# Nanobody mutations against the phosphatase KdsC

An arginine on a helix stood out in this site on KdsC, the 3-deoxy-D-manno-octulosonate 8-phosphate phosphatase from Deferribacterales: aromatic, aliphatic and acidic side chains of the starting nanobody (VHH) all gathered around it. All structures were models, and each mutation's effect on binding was computed rather than measured.

Target sequence, possibly a single domain: MIKYIFLDVDGVLTDGAIIYSEKHGEIKNFHVRDGLGIKLAQKLGYELFILTGRDSKVTEFRCLELGIENIYQGLSDKVAEYEKIKSRYGFIDEDAAYIGDDINDIALLKKVGFSATVSDAPEYVKDVVDMVVPIEGGKGAVRYFIEEIIKRNGQWEKVLDIY

Starting nanobody: QVQLQESGGGLVQAGGSLRLSCAVSGSIFRFPRVGWYRQAPGKQREFVASIFPSGRTRYRDSVKGRFTISRDNAKNTVYLQMNSLKPEDTAVYYCNALKPATRETGGSVDYWGQGTQVTVSS

Residues are numbered sequentially along each chain, without an antibody numbering scheme. The arginine was target Arg88, which lay against nanobody Tyr37, Leu98 and Trp112 and formed a salt bridge with nanobody Asp110. CDR2 met the target at Glu69, in a loop, while CDR3 reached across the target's strand residue Tyr72 to Ser76, Glu81 and Lys84. Each mutant was made from, and compared with, the best nanobody so far, called the parent sequence.

1. Phe52Leu changed a CDR2 residue whose ring rested against target Glu69. The mutant scored far below the parent sequence and was discarded. It could not be placed on the target with confidence, so its contacts were unknown. Leucine is hydrophobic but lacks a flat face, which suggested that hydrophobicity alone was not enough here.

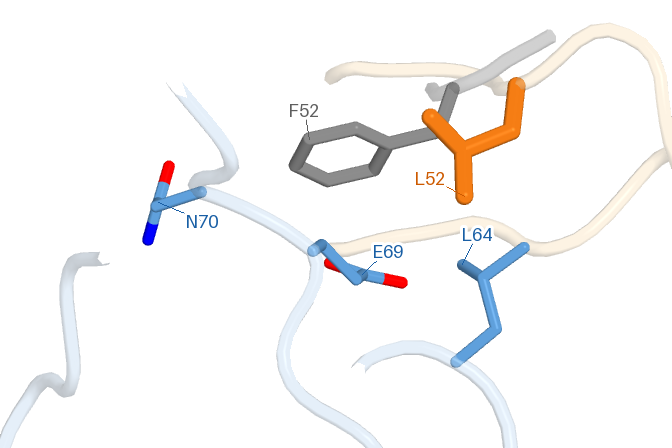
Phe52Leu near target Leu64, Glu69 and Asn70, with the old side chain in gray, the new one in orange and target residues in blue. Here and below, any dashes link polar atoms that lie close in one sampled model; the text goes by what most predictions agree on, which may be fewer bonds.

2. Ser54Asp replaced a CDR2 serine that was hydrogen-bonded to target Glu69. Binding was predicted to be much weaker, and serine was retained. No reliable complex emerged. Aspartate probably both removed a hydrogen-bond donor and set one negative charge against another.

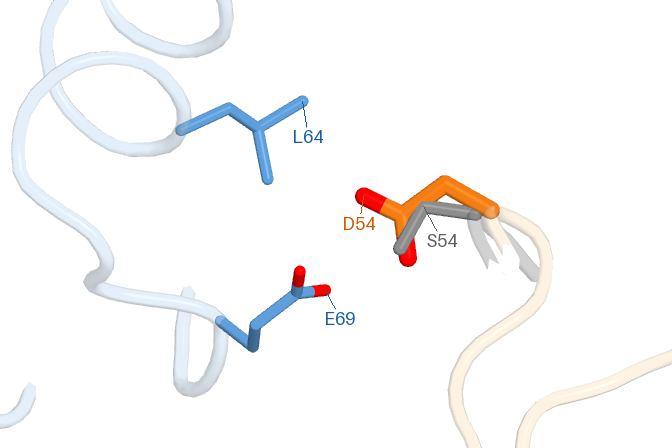
Ser54Asp laid onto the parent's pose, with target Leu64 and Glu69.

3. Phe52His put a smaller, more polar ring in place of the phenyl group lying on target Glu69. The mutation was predicted to be deleterious and was dropped. The binding mode was again uncertain. The penalty was milder than with leucine, perhaps because histidine kept some of the flat shape.

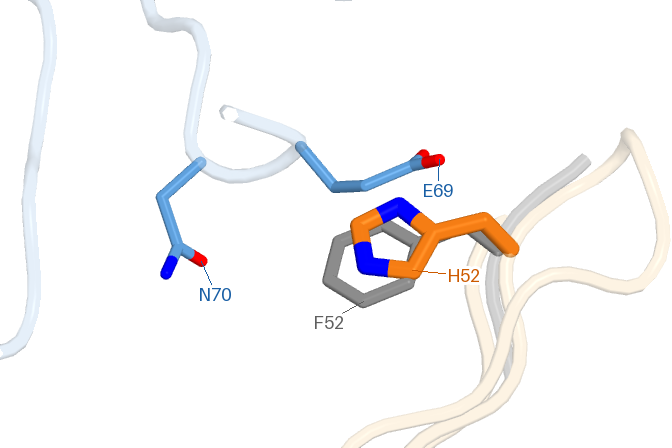
Phe52His superimposed on the parent's pose, with target Glu69 and Asn70.

4. Asn96Lys altered a residue at the base of CDR3 that only grazed target Arg88. This mutant was predicted to bind far more weakly, so asparagine stayed. The model gave no trustworthy placement, but a long, positively charged side chain so near the target's arginine would plausibly have been crowded and repelled.

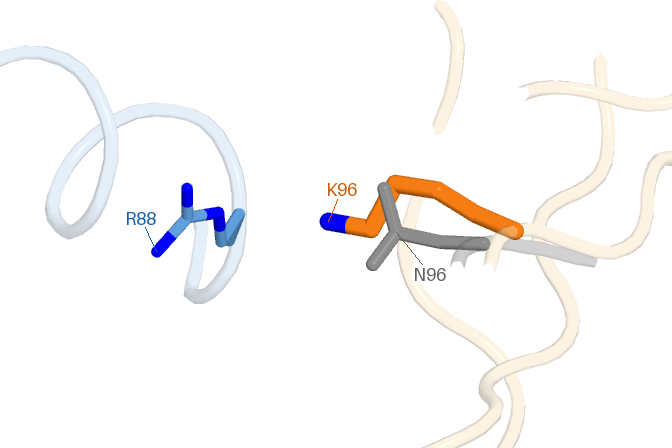
Asn96Lys beside target Arg88.

5. Phe29Ser removed a CDR1 ring that had no persistent contact with the target. The mutant scored above the parent sequence and took its place. Serine made no lasting contact either. Elsewhere, the backbone of nanobody Ser54 gained a hydrogen bond to target Glu69, while nanobody Arg33 lost its bond to target Tyr72 and nanobody Arg56 stopped packing against target Glu69. These shifts did not clearly explain the gain, which may have come indirectly through the shape of CDR1.

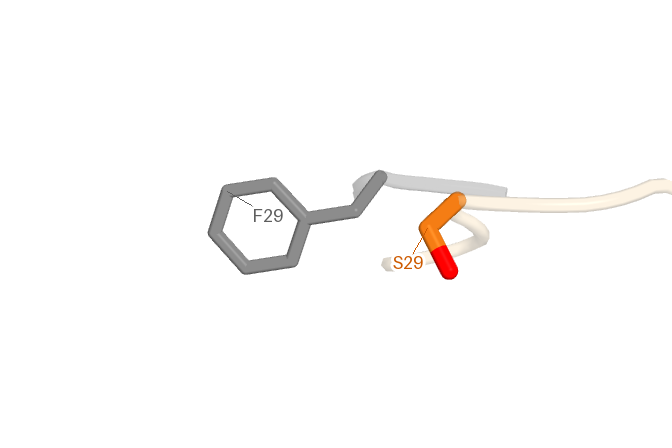
Phe29Ser, with no target residue close enough to be drawn.

6. Phe52Asp exchanged the CDR2 ring on target Glu69 for a short acid. It was predicted to be strongly deleterious and was not kept. No dependable model of the complex was obtained. The loss of packing surface, as suspected for leucine and histidine, was probably compounded by repulsion from the target's glutamate.

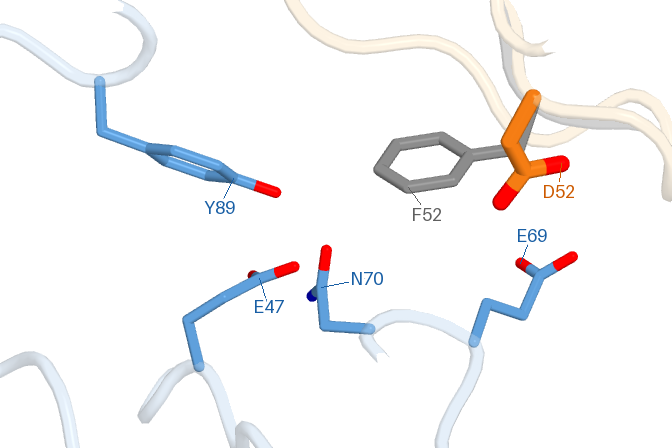
Phe52Asp laid onto the parent's pose, with target Glu47, Glu69, Asn70 and Tyr89.

7. Ala101Pro changed a CDR3 alanine that lay just within reach of target Gln73 and Leu75. Tighter binding was predicted, and the mutant became the parent sequence. The proline ring settled against target Tyr72, Gln73 and Leu75. It likely filled space that the methyl group had left open, and its restricted backbone may also have steadied the loop.

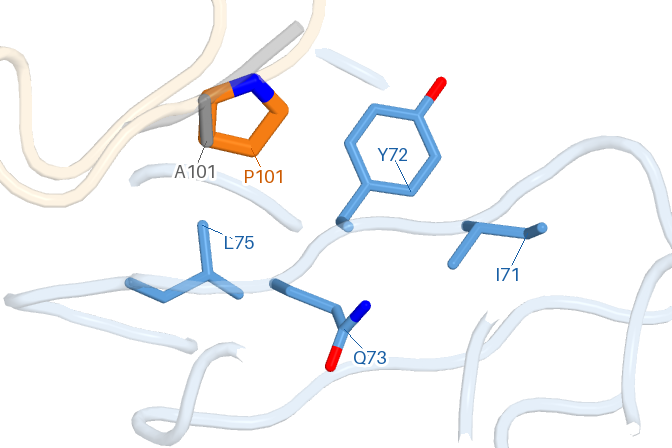
Ala101Pro with target Ile71, Tyr72, Gln73 and Leu75.

8. Arg33Tyr/Arg58Lys/Gly106Asn altered all three CDRs. Arg33 had been hydrogen-bonded to target Asn70, Arg58 had leaned on target Tyr89, and the backbone of Gly106 had been hydrogen-bonded to target Ser76. The combination scored well below the parent sequence and was set aside. Its position on the target was unresolved. Any of those interactions might have been disturbed, and no single mutation could be blamed.

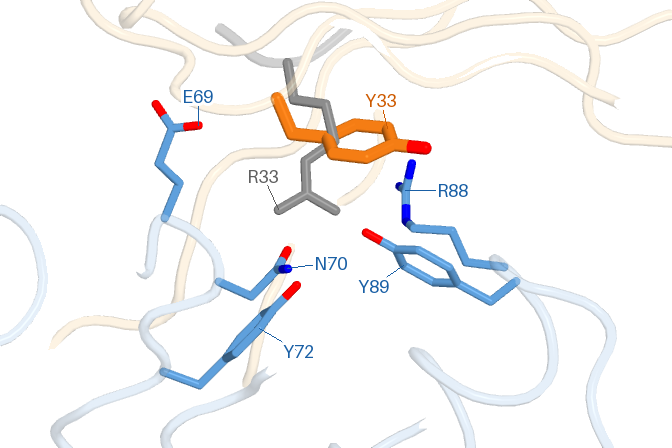
Arg33Tyr with target Glu69, Asn70, Tyr72, Arg88 and Tyr89.

9. Arg56Glu/Arg58Gly/Gly106Arg replaced the CDR2 arginine that formed salt bridges with target Glu47 and Glu69, the arginine resting on target Tyr89, and the CDR3 glycine paired with target Ser76. The mutant was predicted to bind much more weakly and went no further. It yielded no convincing complex. Reversing a charge beside the target's glutamates was an obvious suspect, although the other mutations could have contributed as much.

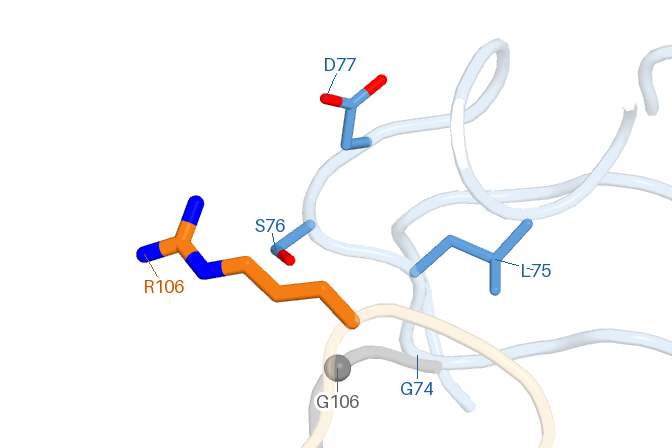
Gly106Arg superimposed on the parent's pose, with target Gly74, Leu75, Ser76 and Asp77.

10. Pro32Asn/Arg33Glu/Gly107Ser combined changes in CDR1 and CDR3. Pro32 had no consistent target contact, Arg33 was hydrogen-bonded to target Asn70, and Gly107 skimmed target Leu75, Glu81 and Lys84. Together the mutations were predicted to be beneficial, and all were carried into the new parent sequence. The new side chains made only light contact: Asn32 with target Glu69, Ile71 and Tyr72, Glu33 with target Asn70, Arg88 and Tyr89, and Ser107 with the same neighbors as the glycine. Nanobody Phe52 gained packing against target Asn70, while nanobody Tyr37 and Ser108 lost hydrogen bonds to target Arg88. Replacing a positive charge near that arginine with a negative one may have helped, but the gain belonged to the set as a whole.

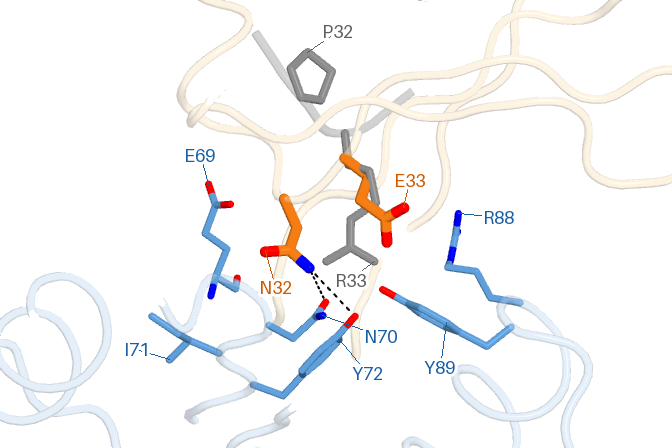
Arg33Glu and Pro32Asn with target Glu69, Asn70, Ile71, Tyr72, Arg88 and Tyr89.

11. Pro101Ile/Thr102Met/Gly106Ser lay entirely within CDR3. Pro101 had nestled against target Tyr72, Gln73 and Leu75, Thr102 had brushed target Gln73 and Gly74, and Gly106 had bonded to target Ser76. The mutant scored far below the parent sequence and was rejected. Isoleucine kept the proline's packing partners, methionine found no steady partner, and serine merely approached target Gly74, Leu75 and Ser76. Loss of the backbone hydrogen bonding to Ser76 was a plausible cause, though it could not be assigned to one mutation.

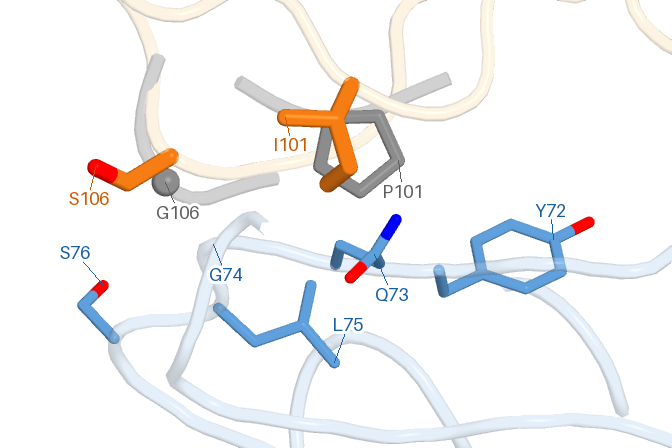
Pro101Ile and Gly106Ser with target Tyr72, Gln73, Gly74, Leu75 and Ser76.

12. Gly106Ala added a methyl group to the CDR3 glycine whose backbone was hydrogen-bonded to target Ser76. Weaker binding was predicted, and glycine remained. Alanine preserved the backbone-to-backbone bond and pressed against Ser76, but the glycine's additional hydrogen bonding to that residue disappeared. Nanobody Arg103 also lost its packing on target Asp55. Even a small side chain seemed to hinder the close approach or backbone geometry that glycine allowed.

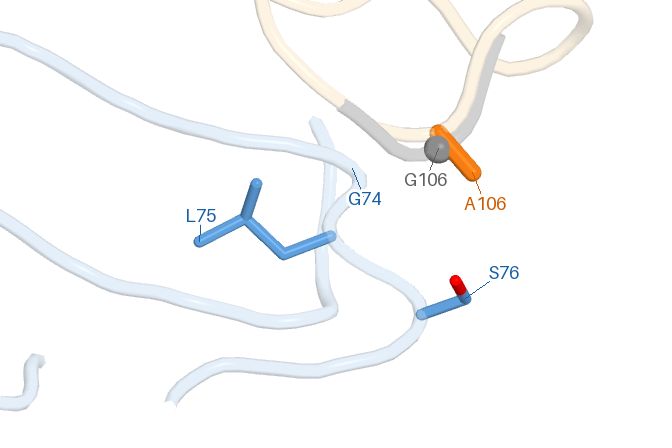
Gly106Ala with target Gly74, Leu75 and Ser76.

13. Arg103Asn shortened a CDR3 residue that was hydrogen-bonded to the backbone of target Gly53 and lay against target Asp55. The mutation was predicted to be neutral, and the parent sequence was left unchanged. Asparagine had only marginal contact with target Gly53, Asp55 and Gly74. The arginine's interactions apparently added little, perhaps because ordering a long, flexible side chain cost about as much as they returned.

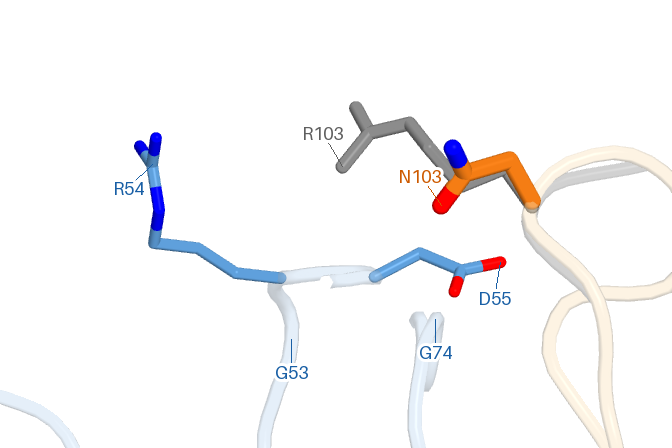
Arg103Asn with target Gly53, Arg54, Asp55 and Gly74.

14. Gly106Tyr placed a large ring on the CDR3 residue bonded through its backbone to target Ser76. It scored below the parent sequence and was not adopted. As with alanine, the backbone-to-backbone bond survived, packing on Ser76 replaced the additional hydrogen bonding, and nanobody Arg103 came off target Asp55. That last loss was an unlikely explanation, given the neutral Arg103Asn. The similar results for small and large residues pointed instead to the presence of any side chain at all.

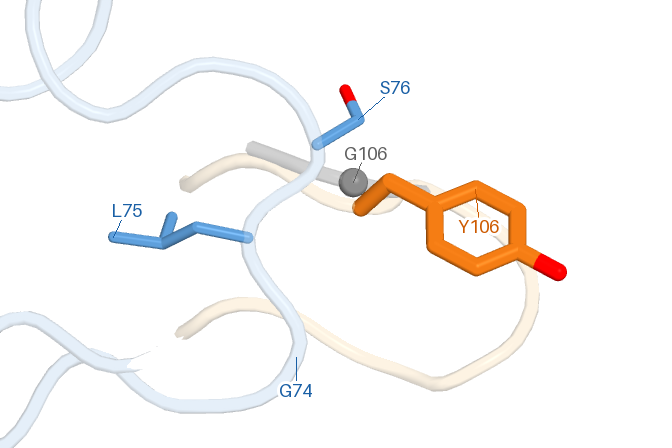
Gly106Tyr with target Gly74, Leu75 and Ser76.

15. Pro101Ala restored the original CDR3 residue where proline sat against target Tyr72, Gln73 and Leu75. The reversion was predicted to be deleterious, so proline was kept. Alanine lost target Tyr72 and only just reached Gln73 and Leu75. This mirrored mutant 7 and supported the idea that the ring's packing still mattered in the newer background.

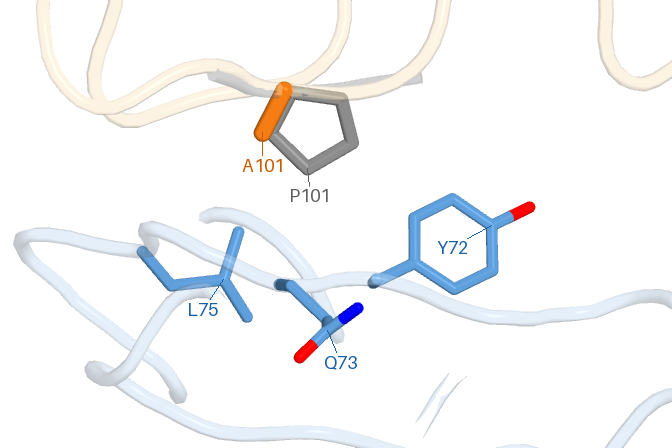
Pro101Ala with target Tyr72, Gln73 and Leu75.

16. Ser108Pro changed a well-connected CDR3 residue. The serine lay on target Tyr72, its backbone was hydrogen-bonded to target Glu81 and Lys84, and its hydroxyl also bonded to Glu81. The mutant was predicted to bind far more weakly and was abandoned. No credible placement was found. Proline has neither a backbone NH nor a hydroxyl, so it probably could not maintain this network with the target's helix.

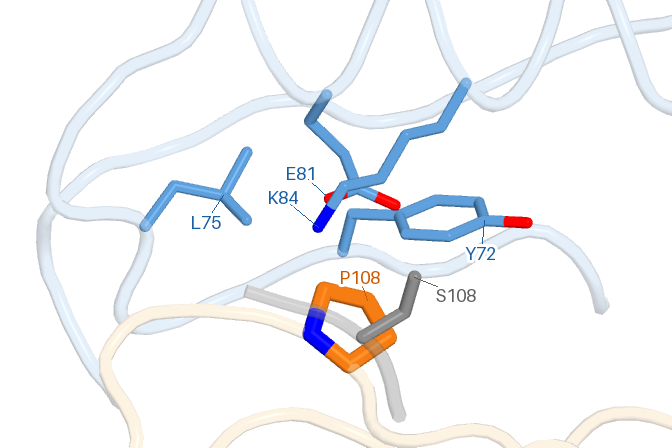
Ser108Pro with target Tyr72, Leu75, Glu81 and Lys84.

17. Glu33Lys reversed the charge of a CDR1 residue in light contact with target Asn70, Arg88 and Tyr89. This mutant scored far below the parent sequence, and glutamate was retained. Yet lysine gained a hydrogen bond to target Tyr89, nanobody Arg58 formed a salt bridge with target Glu47, and nanobody Ser107 and Ser108 bonded to target Lys84 and Arg88, respectively. The added contacts did not account for the result. Unfavorable charge near target Arg88 was the likelier reason, consistent with the earlier gain from a set that included Arg33Glu.

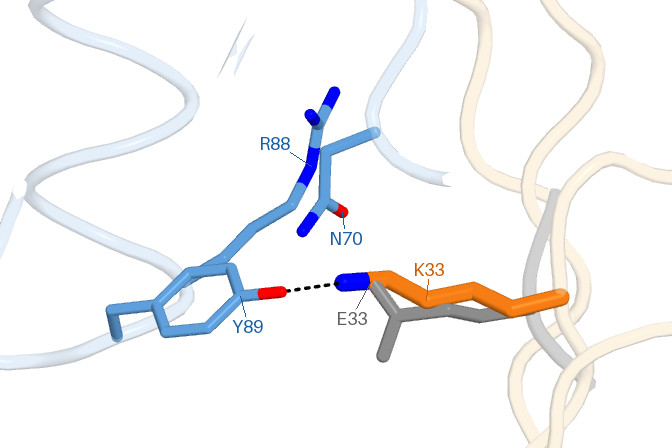
Glu33Lys with target Asn70, Arg88 and Tyr89.

The best design was mutant 10, which differed from the start by Phe29Ser/Pro32Asn/Arg33Glu/Ala101Pro/Gly107Ser. It scored far above the starting nanobody, and its interface was modelled with confidence.

Final nanobody: QVQLQESGGGLVQAGGSLRLSCAVSGSISRFNEVGWYRQAPGKQREFVASIFPSGRTRYRDSVKGRFTISRDNAKNTVYLQMNSLKPEDTAVYYCNALKPPTRETGSSVDYWGQGTQVTVSS

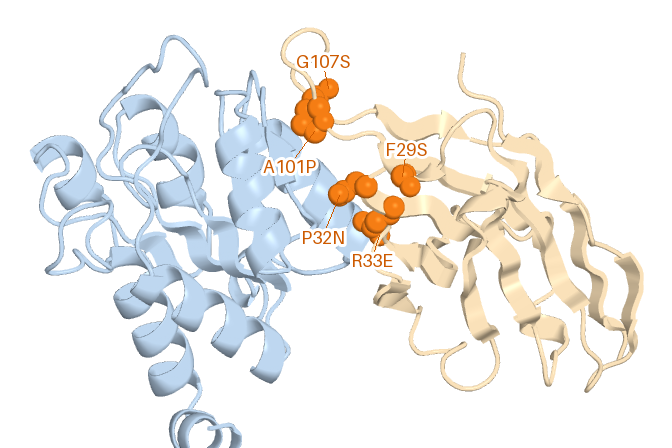
The whole final complex, with the target in pale blue, the nanobody in pale orange and side chains that differ from the start as orange spheres.

Around target Arg88, the predictions favored acidic and neutral partners. Nanobody Asp110 supplied a salt bridge, Asn96 a hydrogen bond and Leu98 nonpolar packing, with Glu33 nearby. Lysine at either 33 or 96 was strongly disfavored, although nanobody Arg58 remained close, held against target Tyr89.

On the acidic side, around target Glu69 and Glu47, the models preferred phenylalanine at nanobody position 52 to leucine, histidine or aspartate, and serine at 54 to aspartate. Nanobody Arg56 paired with target Glu47, but was never tested alone.

In CDR3, the predictions favored proline at 101 against target Tyr72, Gln73 and Leu75, glycine at 106 for backbone bonding to target Ser76, and serine at 108 for hydrogen bonds to target Glu81 and Lys84. Position 103 tolerated asparagine. The changes to avoid in this loop were a side chain at 106, proline at 108 and a return to alanine at 101.